The target is the hypervirulence associated protein TUDOR domain-containing protein.

Target sequence: MKRGDRVSWIYQGKRTFGVITSIGGKRASIKGPSGGTVTRVGSDDDPIVRIKSESTGNAVLKKRSEVKAAPKRR

Starting nanobody sequence: QVQLQESGGGLVQPGGSLRLSCAASGFTSDDYIDSWVRQAPGEGREWVSSIDSITGSTYYADSVKGRFTIARDNVKNTLYLLMDSLKSDDTAVYYCARYDVDYGSPSWGQGTQVTVSS

All structures and binding outcomes described here come from prediction, and none has been measured.

The first step introduces I54D, Y103I and G104M, and in comparison to the starting design, the binder shows a large loss of predicted affinity. Originally, I54 in CDR2 rests against target R40. In CDR3, Y103 lies against target Y11, T16, S55 and T56, while the G104 backbone hydrogen-bonds to target T56 and N58. The variant has no reliable modeled pose, so the cause is uncertain, but a long side chain in place of glycine could disturb those backbone bonds. The starting design remains the running best.

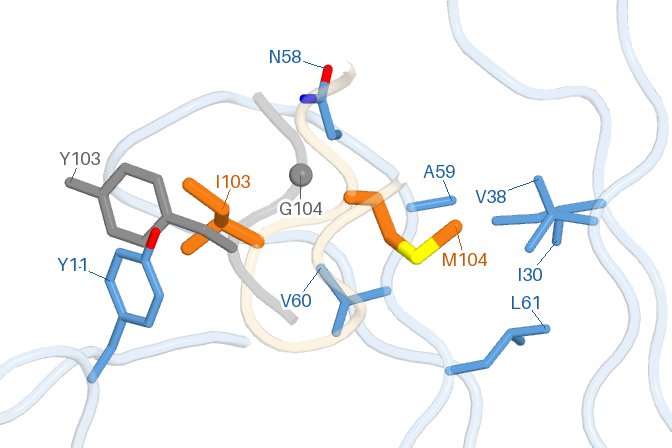
G104M and Y103I near target Y11, N58 and V60, with old side chains in gray, new ones in orange and target residues in blue. Dashes in these pictures mark polar contacts in a single prediction; some don't hold up in repeat predictions, and the text doesn't count them.

Modeled next are I54S and Y103N, which appear to impair binding severely. Both put a smaller, polar side chain where a larger one meets the target, at R40 and around Y11 respectively. Loss of buried surface is a plausible cause, but the complex is too uncertain to show which mutation matters.

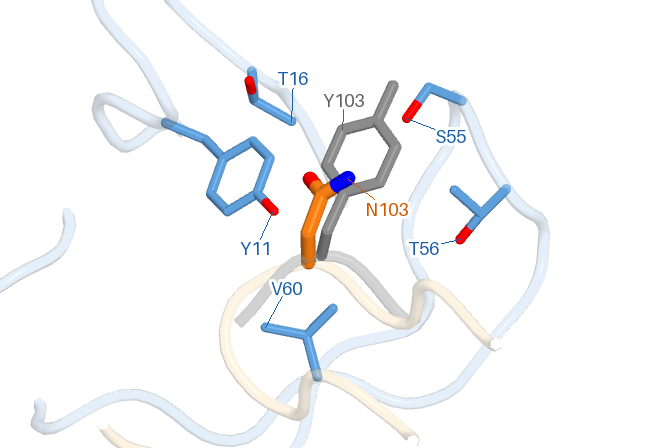
Y103N beside target Y11, T16, S55 and T56.

Against the target, the variant with Y99D, D100E and Y103R is predicted to perform far worse than the running best. Binder Y99 ordinarily contacts target I30, G32, P33 and N58 and hydrogen-bonds to the backbone of target A59, while binder D100 hydrogen-bonds to target Y11. No dependable pose emerges, although trading aromatic rings for charges probably suits these uncharged patches poorly.

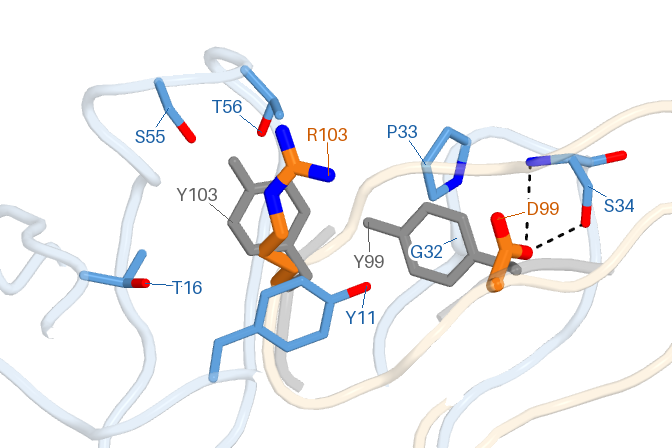
Y103R and Y99D with target Y11, T16, G32 and P33.

The mutant carrying D102L and G104Y is classed by prediction as strongly affinity-reducing. Leucine cannot keep the salt bridge from binder D102 to target K62, and tyrosine adds bulk where the binder backbone approaches target T56 and N58. Either could be responsible, since the new contacts cannot be assigned with confidence.

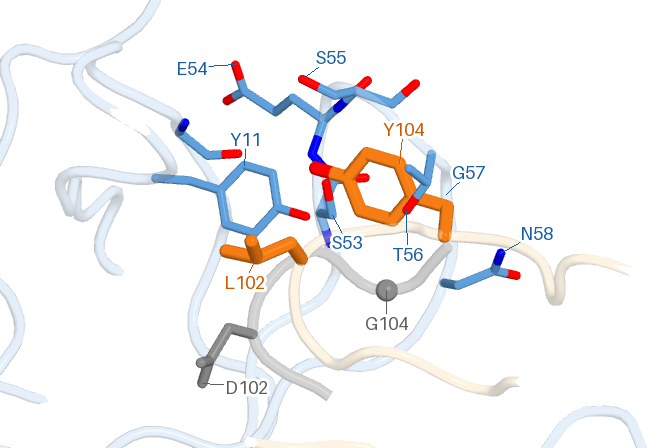
G104Y and D102L, laid onto the earlier design's pose, near target Y11, T56 and N58.

In comparison to the running best, the binder carrying D102L and S105F shows a steep drop in computed affinity. The charge facing target K62 is again removed, and S105, which only grazes target T56, becomes a large ring. This failure and the previous one share D102L, which casts suspicion on leucine there, but neither isolates it or yields a trustworthy pose.

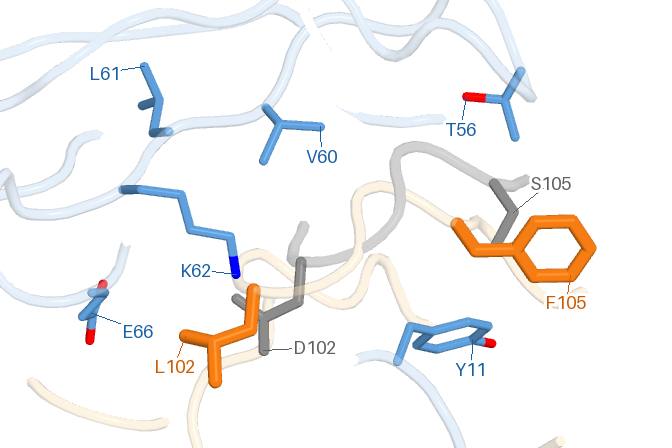
D102L and S105F with target Y11, T56 and K62.

The next model combines S29N, S50G and D102E, which appear to leave binding about the same. Glutamate preserves what aspartate provides: a backbone hydrogen bond to target W9, contact with target Y11 and the salt bridge to target K62. Binder positions 29 and 50 have little contact before or after, which may explain their tolerance. Binder V101 loses its packing and backbone bond with target L61, and the mutations are not carried forward.

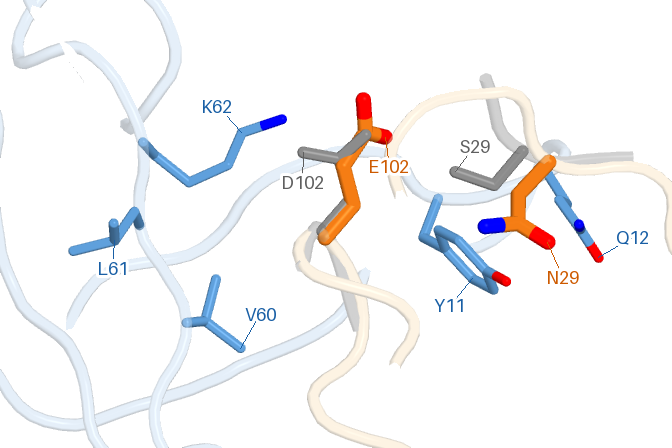
D102E and S29N with target Y11, Q12 and K62.

The variant with I33F and D102S is predicted to perform better than the running best. In CDR1, I33 reaches only target V38, whereas F33 spreads across target G36, T37 and V38. A flat ring plausibly suits the exposed backbone of this glycine-rich stretch. Binder S102 keeps the contacts with target W9 and Y11 and replaces the salt bridge to target K62 with a hydrogen bond, so a charge is evidently dispensable here. Binder V101 also gains contact with target R40. The credit cannot be divided, and both mutations are carried forward.

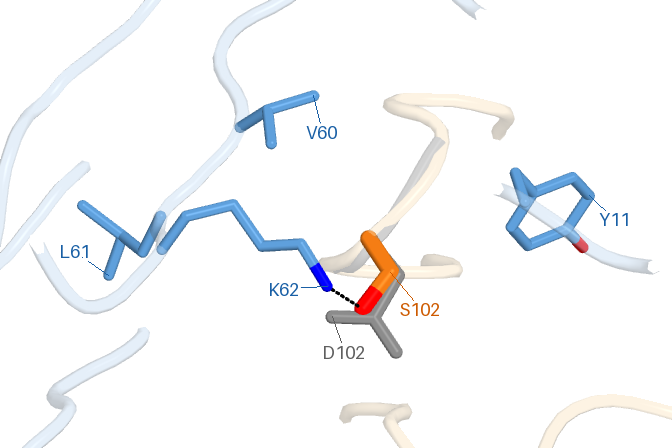
D102S beside target Y11, V60, L61 and K62.

Adding D30S, Y103N and P106M gives a mutant predicted to be affinity-enhancing. Binder position 30 has no lasting contact in either form, and M106 meets target P33 as proline does. N103 covers less of the target than tyrosine, but retains contact with target Y11 and makes backbone hydrogen bonds with target S53 and T56. Elsewhere, binder F33, W47 and Y59 gain contacts with target G32, S34 and G36 respectively, while others lapse, including the bond from S102 to target K62. These mixed changes do not clearly explain the gain. The variant becomes the running best.

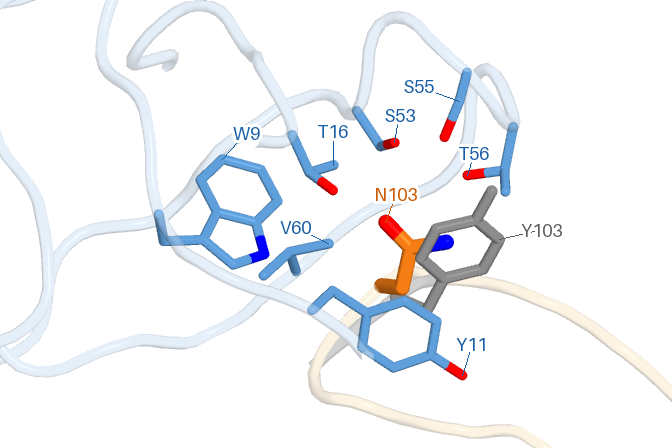
Y103N among target Y11, S53, S55 and T56.

Relative to this running best, the binder carrying S30D and M106E shows a loss of predicted affinity. Position 30 still makes no steady contact. E106 stays against target P33 and adds a hydrogen bond to the backbone of target S34, but binder F33 parts from target G32, and binder Y59 from target G36 and T37. A carboxylate may be a poorer neighbor than methionine for the nonpolar proline ring.

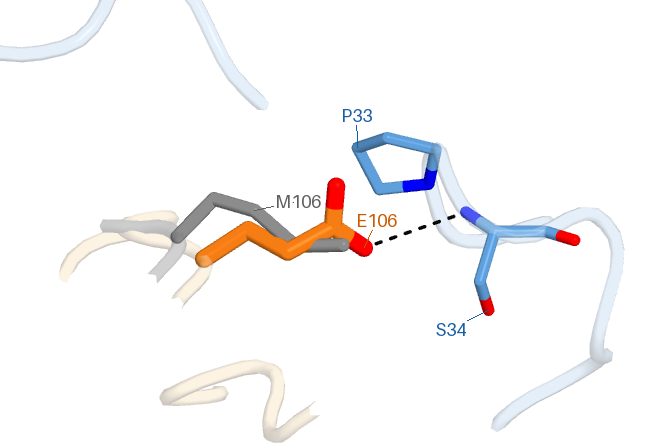
M106E next to target P33 and S34.

What is modeled next is S30D with N103Y, and the pair appears to enhance binding. D30 remains out of steady contact, while the restored tyrosine again spans target Y11, T16, S55 and T56. Binder V101 regains its contact with target R40 and its backbone bond with target L61. This variant becomes the running best. It differs from the earlier I33F and D102S design only by P106M and ranks above it, which isolates a predicted benefit of methionine, perhaps from a better fit against target P33.

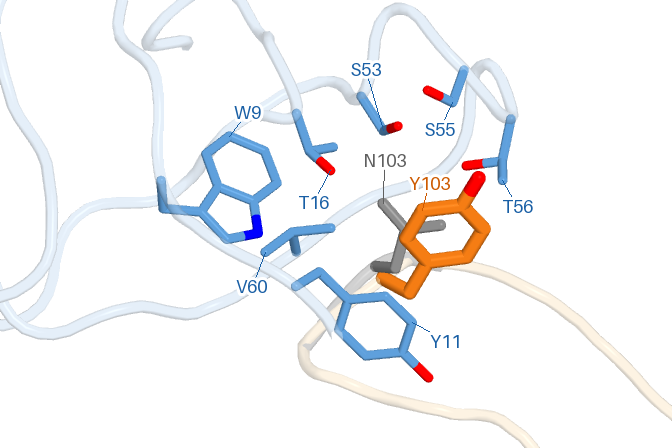
N103Y among target Y11, T16, S55 and T56.

Against the target, the variant with F33I and V101I is expected to perform far worse than the running best. I33 retreats to target V38 alone, and binder D52 and Y59 lose their hydrogen bonds to the target backbone at T39 and T37. I101 keeps its contacts with target V38 and L61 but not R40. Losing the ring probably matters, though the extra bulk at position 101 may contribute.

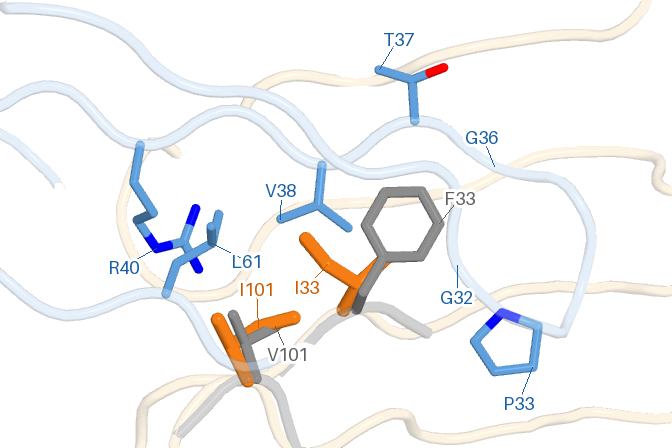
V101I and F33I with target G36, T37, V38, R40 and L61.

Prediction classes the S50F and Y103M mutant as strongly affinity-reducing. S50 only brushes target G35, so phenylalanine there might crowd the interface, and methionine lacks the flat surface that Y103 presents around target Y11. Without a credible pose, both explanations remain conjecture.

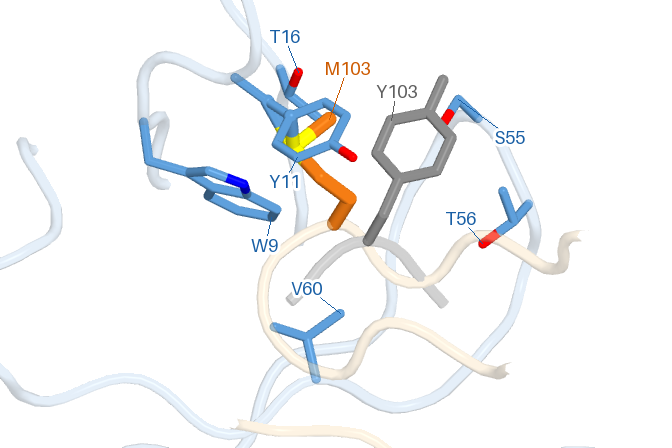
Y103M near target W9, Y11, T16 and T56.

Compared with the running best, the binder carrying D31W and Y59L shows a large loss of modeled affinity. W31 lies against target R40 and L61 but gives up the salt bridge that aspartate makes with that arginine. L59 still touches target T37, yet loses tyrosine's hydrogen bond to its backbone and the contact with target G36. New nonpolar contact apparently fails to repay the lost polar interactions.

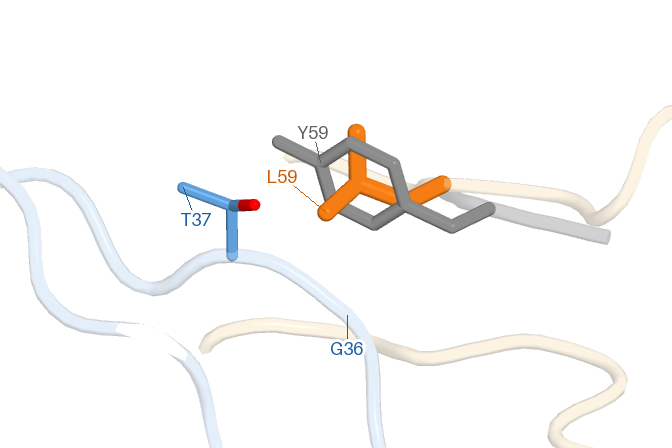
Y59L beside target G36 and T37.

When Y99H and Y103N are modeled together, they appear to impair binding greatly. H99 keeps contact with target P33 but loses target N58 and the bond to the backbone of target A59. N103 again covers less surface than tyrosine. Because asparagine at 103 also occurs in an earlier improved variant, Y99H is the likelier main cause, although it is not tested alone.

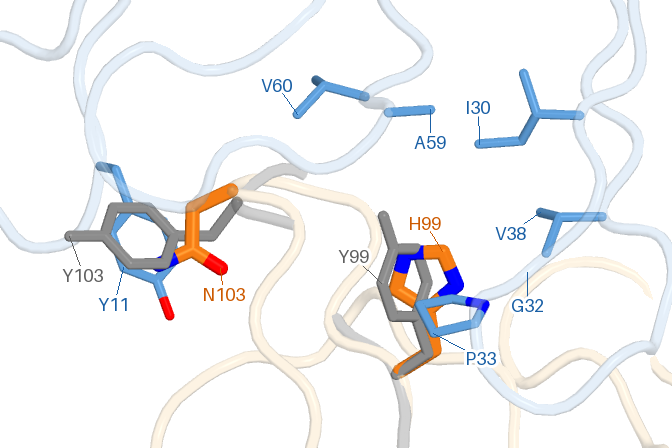
Y103N and Y99H with target Y11, P33 and A59.

The variant with S102Y and M106L is computed to perform far worse than the running best. S102 sits against target Y11 with its backbone bonded to target W9, and M106 touches target P33. Tyrosine at 102 is the more drastic change and may not fit, but no convincing pose is available to confirm this.

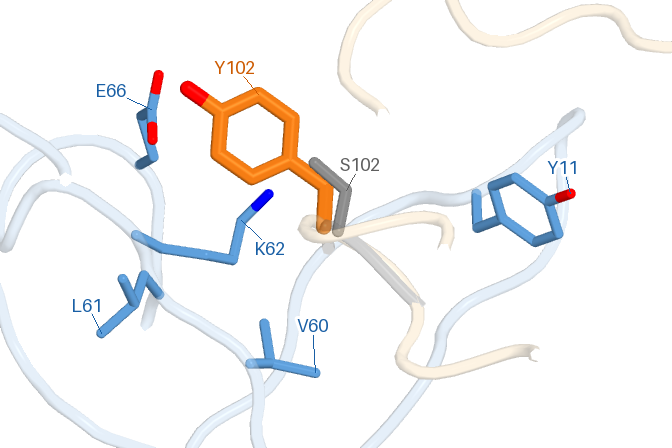
S102Y near target Y11, K62 and E66.

The mutant bearing Y103D and G104A is predicted to be strongly affinity-reducing. Aspartate removes the ring that covers target Y11 and T16, and even alanine may disfavor the backbone shape that lets G104 bond to target T56 and N58. The variant cannot be placed reliably, so this reading rests on the old contacts.

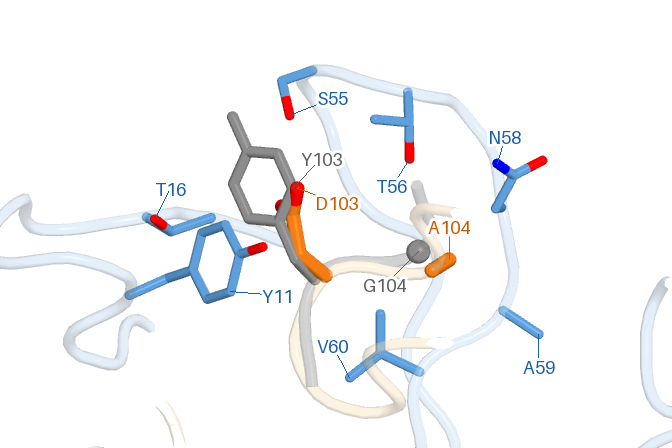
Y103D and G104A with target Y11, T16, T56 and N58.

In comparison to the running best, the binder carrying S50N, D100L and Y103H shows a loss of predicted affinity. N50 gains contact with target G36 and a hydrogen bond to the backbone of target T37. However, L100 loses aspartate's hydrogen bond to target Y11 and scarcely reaches it, and H103 no longer lies against target T16, S55 or T56, though its backbone bond survives. The losses seem to outweigh the gains.

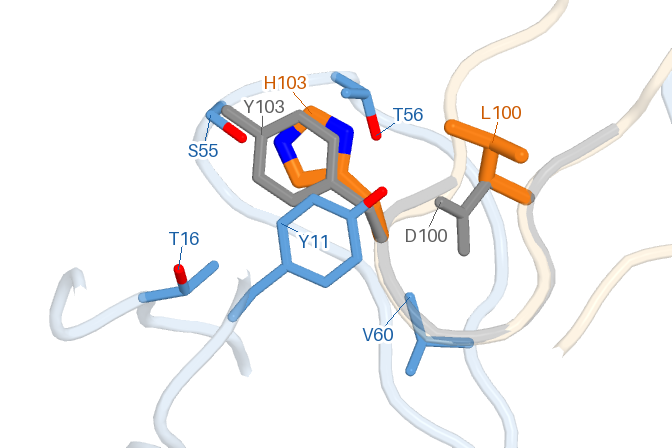
Y103H and D100L with target Y11, T16, S55 and T56.

Modeled together, T28N, V101T and Y103N appear to impair binding severely. N28 loses threonine's hydrogen bond to target Q12. T101 hydrogen-bonds to target R40 but forfeits valine's packing with target V38, R40 and L61 and its backbone bond to the last of these. N103 trades ring contacts for hydrogen bonds to target S53 and S55, and binder G104 loses its bond to target T56. A hydroxyl at 101 probably suits its hydrophobic neighbors poorly.

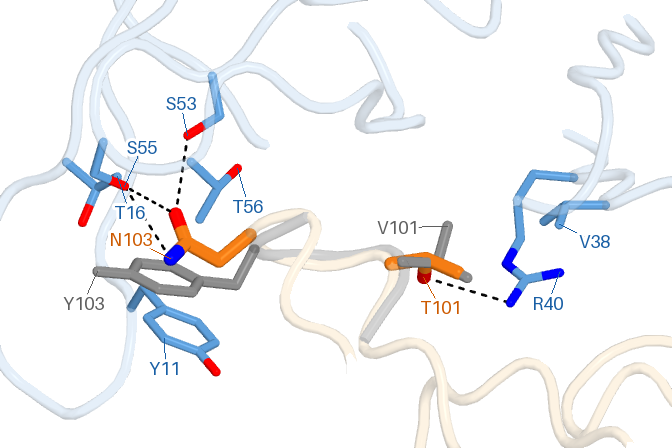
Y103N and V101T with target Y11, V38, R40 and S53.

The best design overall comes from the tenth step. It carries I33F, D102S and P106M, and is predicted to bind far better than the starting design, with a confidently modeled interface.

Final sequence: QVQLQESGGGLVQPGGSLRLSCAASGFTSDDYFDSWVRQAPGEGREWVSSIDSITGSTYYADSVKGRFTIARDNVKNTLYLLMDSLKSDDTAVYYCARYDVSYGSMSWGQGTQVTVSS

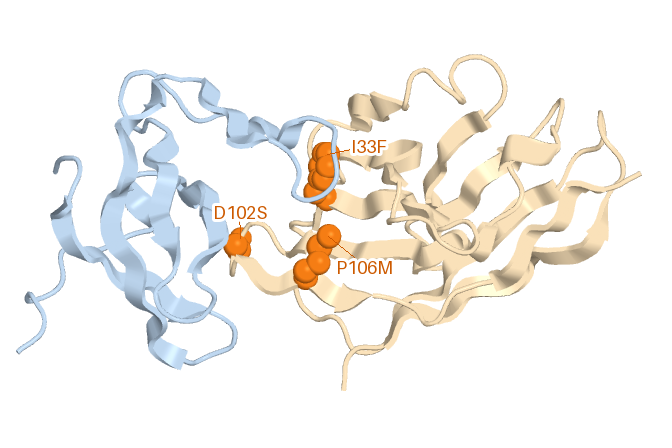
The whole final complex, with the target in pale blue, the binder in pale orange and side chains that differ from the start as orange spheres.

The predictions favor a binder that covers the target's glycine-rich stretch from G32 to V38 with broad, largely nonpolar side chains: aromatic F33, W47, Y59 and Y99, together with methionine at 106. Binder D31 and D52 supply negative charge to target R40, with hydrophobic I54 alongside. In CDR3, the favored residues are valine at 101 against target V38 and L61, aspartate at 100 and preferably tyrosine at 103 against target Y11, and glycine at 104 for backbone bonds to target T56 and N58. Position 102 accepts serine or an acidic residue.

The changes to avoid, inferred mostly from combined mutations, are large hydrophobic residues at binder position 102, any side chain at 104, a larger or polar residue at 101, and a negative charge at 106. The predictions likewise disfavor giving up the charge at 31 or the tyrosines at 59 and 99, which both cover the target and hydrogen-bond to its backbone.